Substitutions in a nanobody directed at a PadR family regulator

A tyrosine stands on the helical surface of the target, a PadR family transcriptional regulator from unclassified Desulfurococcales, among mostly nonpolar neighbours and about one turn from an arginine. Variants of a nanobody against this site were compared in turn with the best design so far, the incumbent. All structures and binding effects described here were inferred by computation, and none was observed experimentally.

Target sequence: MPARNVLVRLERKLTVENLWLFIIASLLEGPTYAYDVRRRIRKYFGFSPSTITLYAVIYMLRREGLIRVASEQPKTYGVTEDGARALAEAVRYLEVSVDRIRGLMKRCSCTEGGGARPSS

Starting nanobody: QVQLVESGGGLVQAGGSLRLSCAASRRSDSIAFNAWFRQAPGKEREFVAKITWEDGSTTYGDSVKGRFTISRDKGKNTVYLQMDSLKPEDTAVYYCAALEFRRRGGFLSFRVYWGQGTQVTVSS

Modelled complex:
């Protein structure tokens, strides 16, 4: 079904393709090591990234200063102030987008075949 | 556009050793790390080892710690996996991977390249 295909793509775009959100969120409760980050993501958000993608995004976040190494043995990662701010900004962007779409849905009778537009 | 070719697989007795090689088709300053994965019949692909290009730091999967060593030769653009104390459970197709990072339009993005795999068979 076409609707399933676009919803699967949406899920992928909002989870694995924006994995940085969930890595930073999972580290808010405290630093931990990489495989435990994957466990936290599954626990809190219901999906599990591949190992290669997890390491790729961790590397990216370190280079951007959004996370840092908190200890070396074992190597653990923690969120920086910049990382926490980036997460908060991303959450705000998502909330605004949802609110705008919802607003347009309220202006329209969102049924098949259309209908009278809602009056304001 | 990085092609990866694995070699060095084969048949070996339990307790033996093999050295896998992964040659890249071109050099790239954008490679962040190289990795090895393996896939046994009927199982999902499993992480084996990773080496960070910049500082040479390594990470190993729990099942291979202490037995396998990942290394790199920057001059040959090649990554190696030294496999010692091999067990029948290590039988799998071994895949190398390279993670390339690029900055485009101010955004950092990545691409993963995979090799075709090389068979390792460990007999009792």
């Amino acid at each position: 079904m076409p609707a399933r295909n676009v919803l699967v793509r949406l899920e992928r775009k909002l989870t694995v393709e924006n994995l940085w959100l969930f890595i930073i969120a999972s580290l808010l409760e405290g630093p931990t090591y990489a495989y435990d980050v994957r466990r936290r993501i599954r626990k809190y958000f219901g999906f599990s990234p591949s190992t290669i993608t997890l390491y790729a995004v961790i590397y990216m976040l370190r280079r951007e200063g959004l996370i840092r190494v908190a200890s070396e043995q074992p190597k653990t990662y923690g969120v920086t102030e910049d990382g926490a701010r980036a997460l908060a900004e991303a959450v705000r962007y998502l909330e605004v987008s949802v609110d705008r779409i919802r607003g347009l849905m309220k202006r329209c009778s969102c049924t098949e075949g259309g209908g009278a537009r809602p009056s304001s | 556009q990085v092609q990866l070719v694995e070699s060095g697989g084969g048949l070996v007795q339990a307790g033996g050793s093999l050295r896998l090689s992964c040659a890249a088709s071109r050099r790239s300053d954008s490679i962040a790390f190289n990795a090895w994965f393996r896939q046994a019949p009927g199982k999902e692909r499993e992480f084996v080892a990773k080496i960070t290009w910049e500082d040479g730091s390594t990470t190993y999967g729990d099942s291979v710690k202490g037995r396998f060593t990942i290394s790199r030769d920057k001059g040959k653009n090649t990554v190696y996996l030294q496999m010692d104390s091999l067990k029948p459970e290590d039988t799998a197709v071994y895949y190398c991977a390279a993670l390339e990072f690029r900055r485009r339009g101010g955004f950092l993005s990545f691409r993963v390249y995979w090799g075709q795999g090389t068979q390792v068979t460990v007999s009792s």

Residues are numbered sequentially along each chain, without an antibody numbering scheme. The tyrosine is target Y59, and the arginine is target R63.

1. The first variant carried L99->Q in CDR3, where the leucine had packed against target A56. The substitution was predicted to be unfavorable for binding. No reliable complex emerged, possibly because a polar amide finds no hydrogen-bonding partner in an alanine's methyl group.

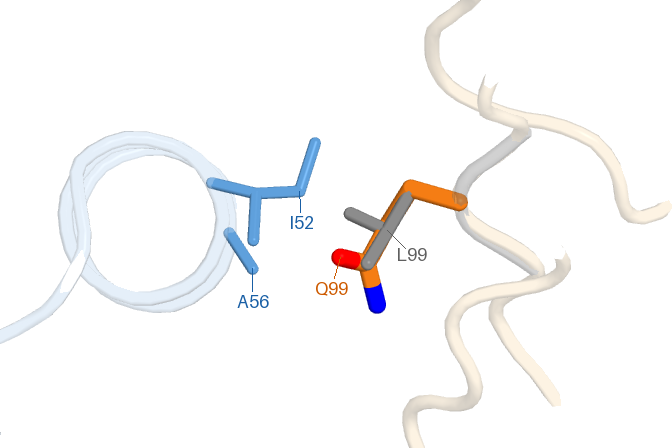
L99->Q near target I52 and A56, with the old side chain gray, the new one orange and target residues blue. Here and below, any dashes link polar atoms that lie close in one sampled model; the text goes by what most predictions agree on, which may be fewer bonds.

2. F33->N replaced a CDR1 ring that lay across target I52, Y55 and A56. Predicted binding was worse than the incumbent's. The variant could not be placed with confidence; asparagine presumably offered too little nonpolar surface to cover this patch.

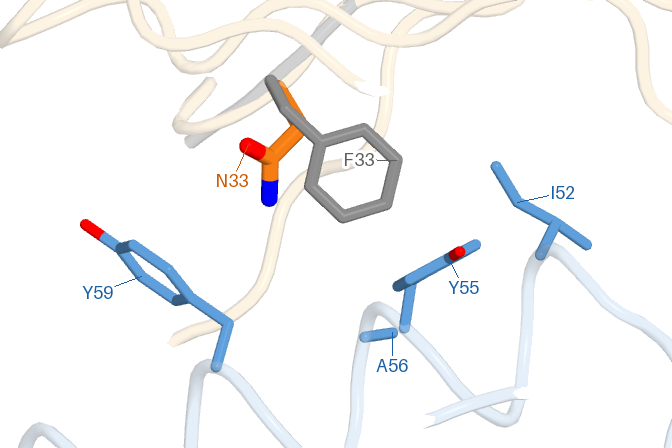
F33->N with target I52, Y55, A56 and Y59.

3. A32->F/F110->Y altered a CDR1 alanine resting on target Y59 and a CDR3 phenylalanine resting on target A56 and V57. The nanobody was expected to grip more loosely than the incumbent. Its pose was uncertain, and this variant alone could not show which substitution was responsible.

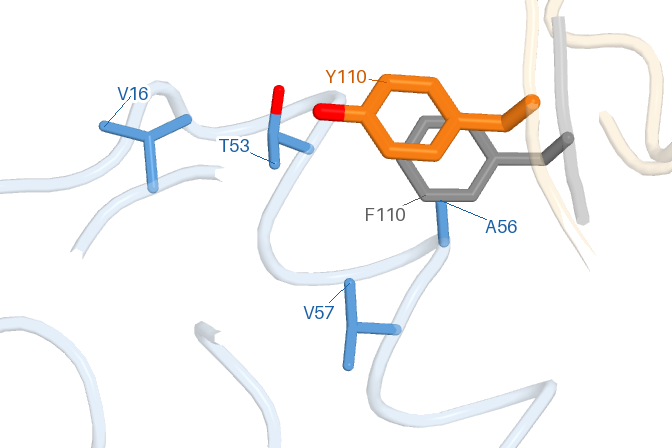
F110->Y with target T53, A56 and V57.

4. L108->I exchanged a CDR3 leucine, in contact with target M60, for its isomer. The model rated this unfavorable and gave no dependable pose. Branching nearer the backbone may have disturbed the loop, but no contacts were available to test that idea.

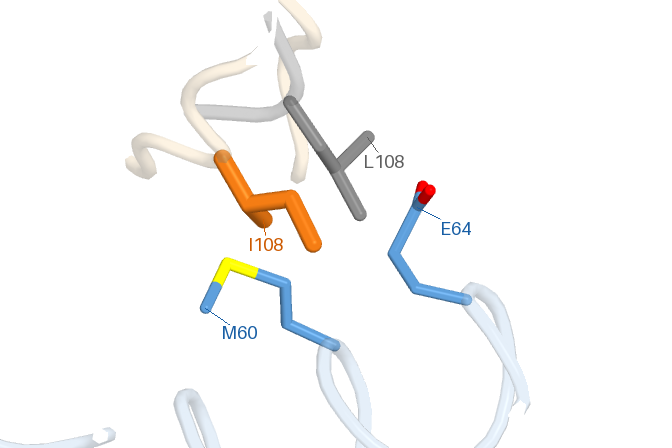
L108->I with target M60 and E64.

5. A32->G removed the CDR1 methyl group that packed on target Y59. Computed binding was better than the incumbent's, and the substitution was carried forward. Glycine only grazed Y59, while binder L99 gained contact with that ring and binder F101 shifted from target M60 to R63. Removing the methyl may have let the tyrosine settle closer to CDR3.

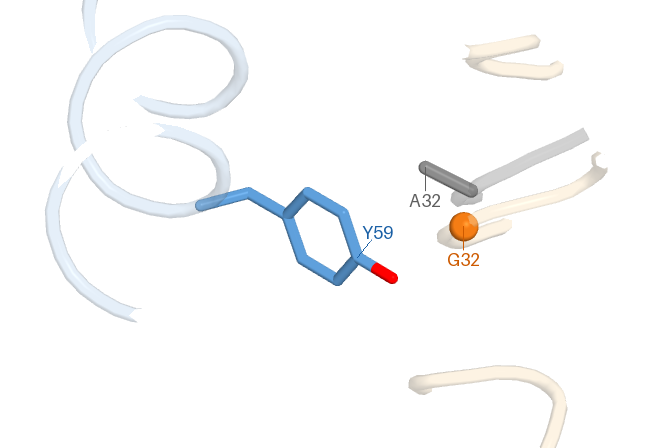
A32->G beside target Y59.

6. T52->Y put a large ring in CDR2, where threonine had only brushed target Y59. The predicted grip was far looser than the incumbent's. No convincing arrangement was found, which suggested too little room for a second ring beside the target's tyrosine.

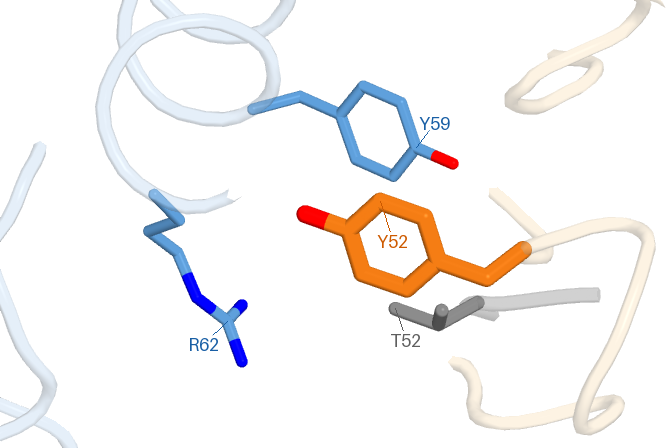
T52->Y with target Y59 and R62.

7. L99->H replaced the leucine that now lay against both target A56 and Y59. This was computed to be strongly unfavorable and left the binding geometry unresolved. Like glutamine, histidine brought polar atoms to a spot that appeared to suit a hydrocarbon side chain.

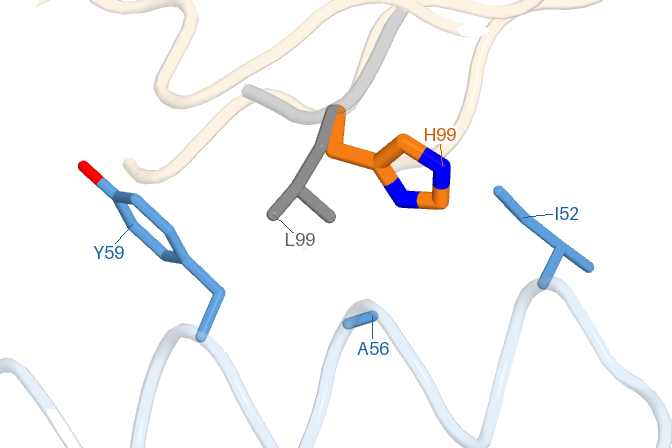
L99->H with target I52, A56 and Y59.

8. F33->V substituted a small aliphatic residue for the ring, which in the incumbent touched target I52, Y55, A56 and Y59. Modelled binding was far worse, with no trustworthy pose. Hydrophobicity alone seemed insufficient, probably because valine could not span the same surface.

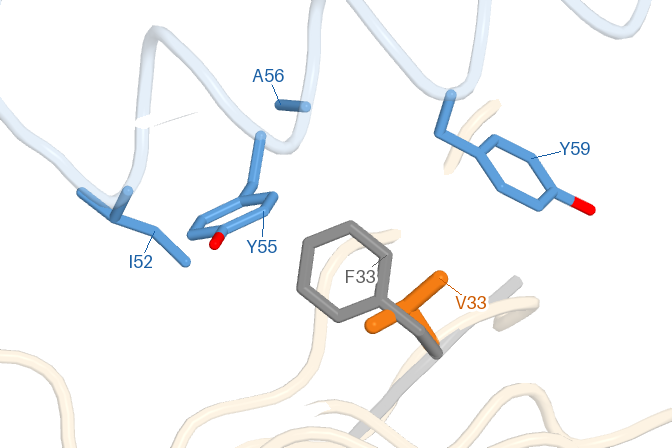
F33->V with target I52, Y55, A56 and Y59.

9. F110->Y, now made alone, added a hydroxyl to the ring lying on target A56, V57 and M60. The nanobody was predicted to grip more tightly, and this variant became the incumbent. Tyrosine kept those contacts and binder F101 regained target M60, but no hydrogen bond appeared to explain the gain. The result cast suspicion on A32->F in variant 3, although the background had since changed.

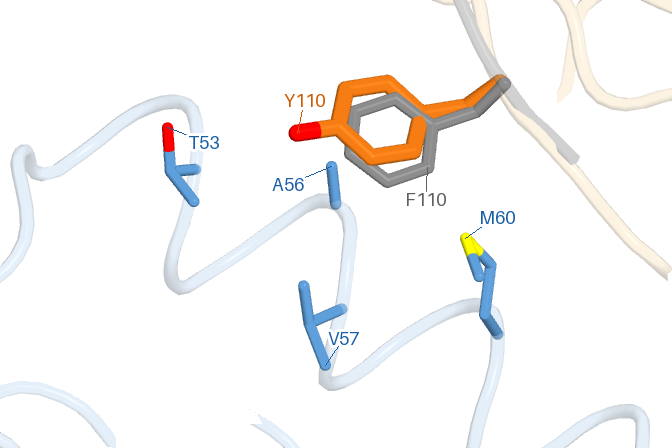
F110->Y with target T53, A56, V57 and M60.

10. E54->D shortened an acidic CDR2 residue at the fringe of target Y59. The substitution was neutral for predicted binding and was not retained. Aspartate lightly touched target Y59 and R63 without forming a salt bridge, consistent with a peripheral position that accepted either acid.

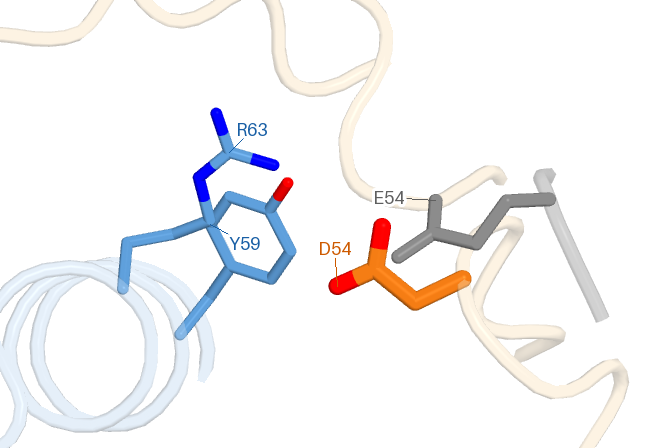
E54->D with target Y59 and R63.

11. F101->I replaced the CDR3 ring that packed on target Y59 and M60. Computed binding was on par with the incumbent's, so phenylalanine stayed. Isoleucine reached the same partners, suggesting that nonpolar contact mattered here more than aromaticity.

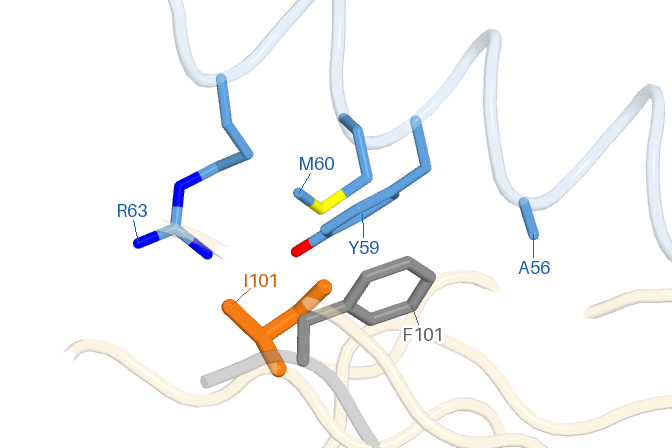
F101->I with target A56, Y59, M60 and R63.

12. G32->I introduced a branched side chain where glycine had skimmed target Y59. The expected grip was much looser than the incumbent's. The complex could not be modelled reliably, plausibly because isoleucine crowded the space left for the tyrosine.

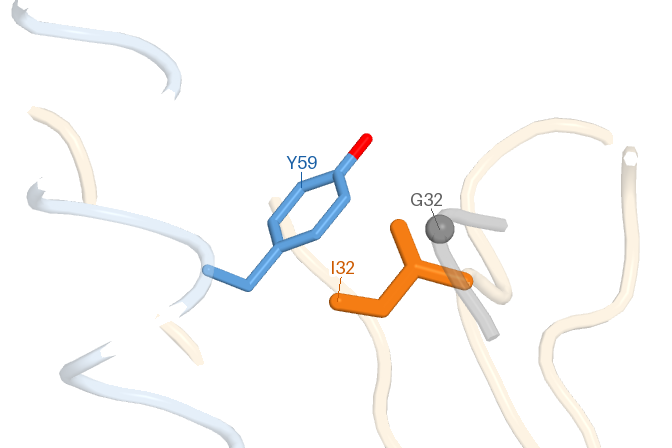
G32->I beside target Y59.

13. T52->P placed proline at the CDR2 position that lightly touched target Y59. It was predicted to be highly unfavorable. Proline kept the glancing contact, and the backbone of binder G32 even gained a hydrogen bond to Y59. The contacts therefore did not explain the loss, which may have reflected strain in the loop.

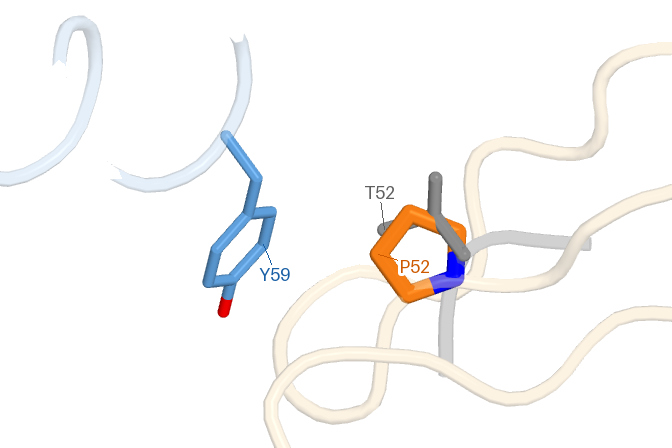
T52->P beside target Y59.

14. Y110->L removed the aromatic ring covering target A56, V57 and M60. Predicted binding fell far below the incumbent's, and no pose was well supported. Since both phenylalanine and tyrosine had packed here, the surface probably called for a broad, flat side chain.

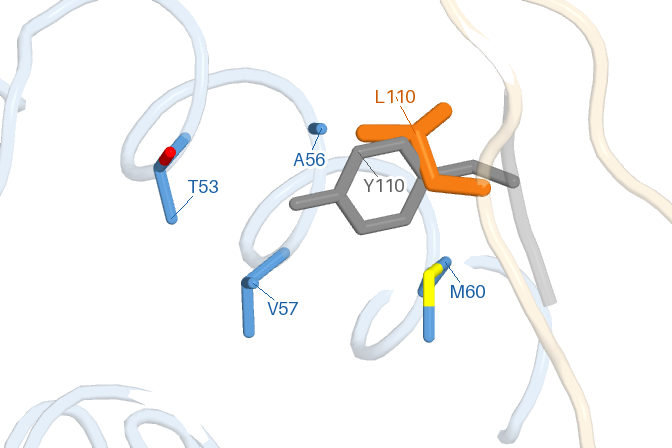
Y110->L with target T53, A56, V57 and M60.

15. K50->L replaced a CDR2 lysine that lay against target Y55. The modelled grip was far looser than the incumbent's. Leucine still touched Y55, binder T52 packed on target Y59, and binder D55 formed a salt bridge with target K75, but framework F47 lost its contact with Y55. That loss, or the removal of a positive charge near the ring, may have outweighed the gains.

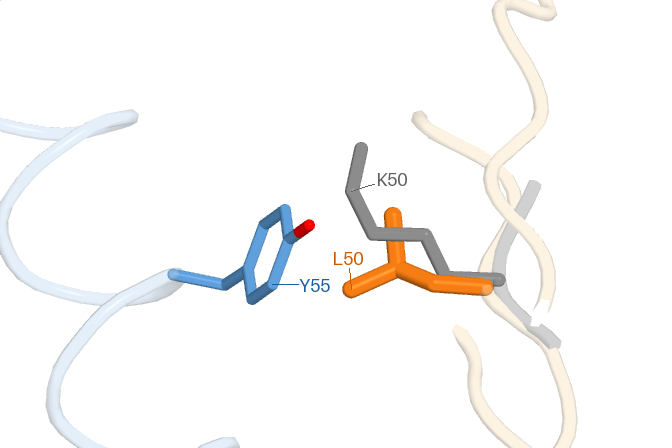
K50->L beside target Y55.

16. F33->R put a long, charged side chain in place of the ring on target I52, Y55, A56 and Y59. The computation found it strongly unfavorable and settled on no clear pose. Burying a charge on this largely nonpolar patch was probably costly, and arginine, like asparagine and valine, lacked the phenyl ring's fit.

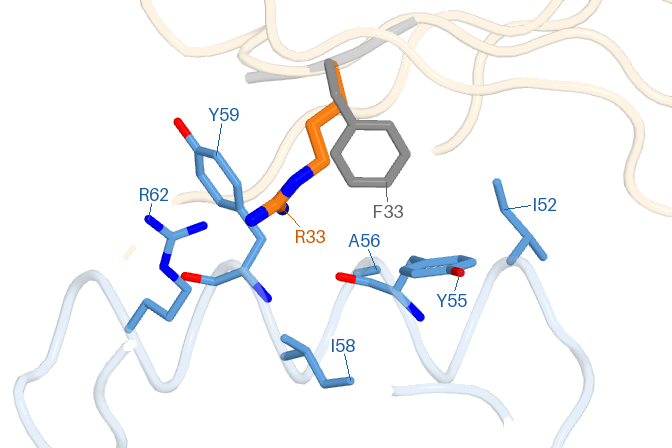
F33->R with target I52, Y55, A56 and Y59.

17. G32->N added a polar side chain at the glycine bordering target Y59. Binding was predicted to be far worse than the incumbent's, and the placement was uncertain. With polar asparagine and nonpolar isoleucine both disfavored, and glycine preferred even to alanine, the likely constraint was space or backbone flexibility.

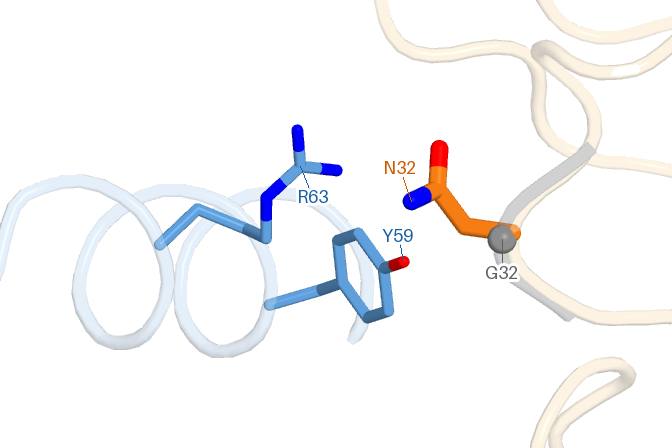
G32->N with target Y59 and R63.

18. F101->V/L108->E changed two CDR3 residues, the phenylalanine on target Y59 and M60 and the leucine on target M60 and E64. The nanobody was expected to grip more tightly, and both substitutions were kept. Valine packed on target Y59, M60 and R63, while glutamate formed a salt bridge with R63. Binder R103 also came near that arginine, a potentially repulsive pairing. The salt bridge was a plausible source of the gain, but neither substitution was tested alone.

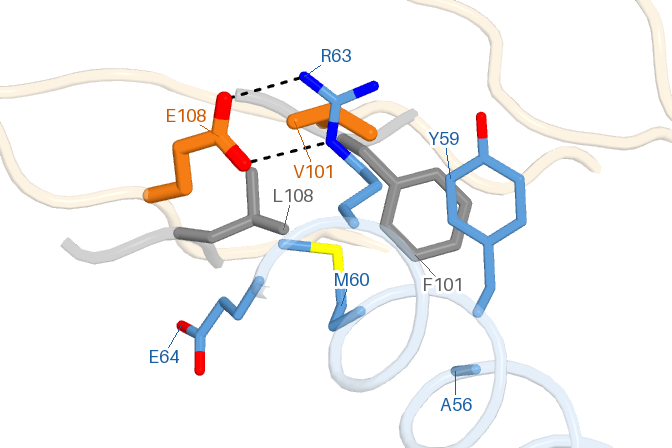
F101->V/L108->E with target Y59, M60, R63 and E64.

The best design overall was variant 18, carrying A32->G/F101->V/L108->E/F110->Y. Its predicted binding was far better than that of the starting nanobody, and its interface was modelled with confidence.

Final nanobody: QVQLVESGGGLVQAGGSLRLSCAASRRSDSIGFNAWFRQAPGKEREFVAKITWEDGSTTYGDSVKGRFTISRDKGKNTVYLQMDSLKPEDTAVYYCAALEVRRRGGFESYRVYWGQGTQVTVSS

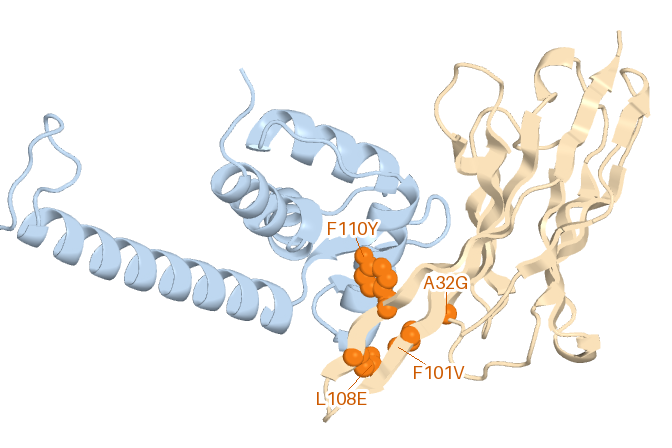
The final complex, with the target pale blue, the nanobody pale orange and side chains that differ from the start shown as orange spheres.

Taken together, the predictions favored a nonpolar cover over the target's helical face. Its core was binder F33 on target I52, Y55, A56 and Y59, binder L99 on target A56 and Y59, and an aromatic residue at binder position 110, preferably tyrosine, on target A56, V57 and M60. Lysine was preferred to leucine at binder position 50, against target Y55. Binder F37, F47, V112 and W114 covered the region around target T51 and I52, although none was varied.

Around target Y59, the predictions favored glycine at binder position 32 and threonine at 52, while position 101 accepted aromatic or branched nonpolar residues. Polar contacts lay at the rim, where binder E108 paired with target R63 and binder E54 and S57 hydrogen-bonded to target Y59 and K75, respectively. The changes to avoid, by these predictions, were polar residues at binder positions 33 and 99, loss of the ring at 33 or 110, added bulk at 32, tyrosine or proline at 52, and isoleucine at 108.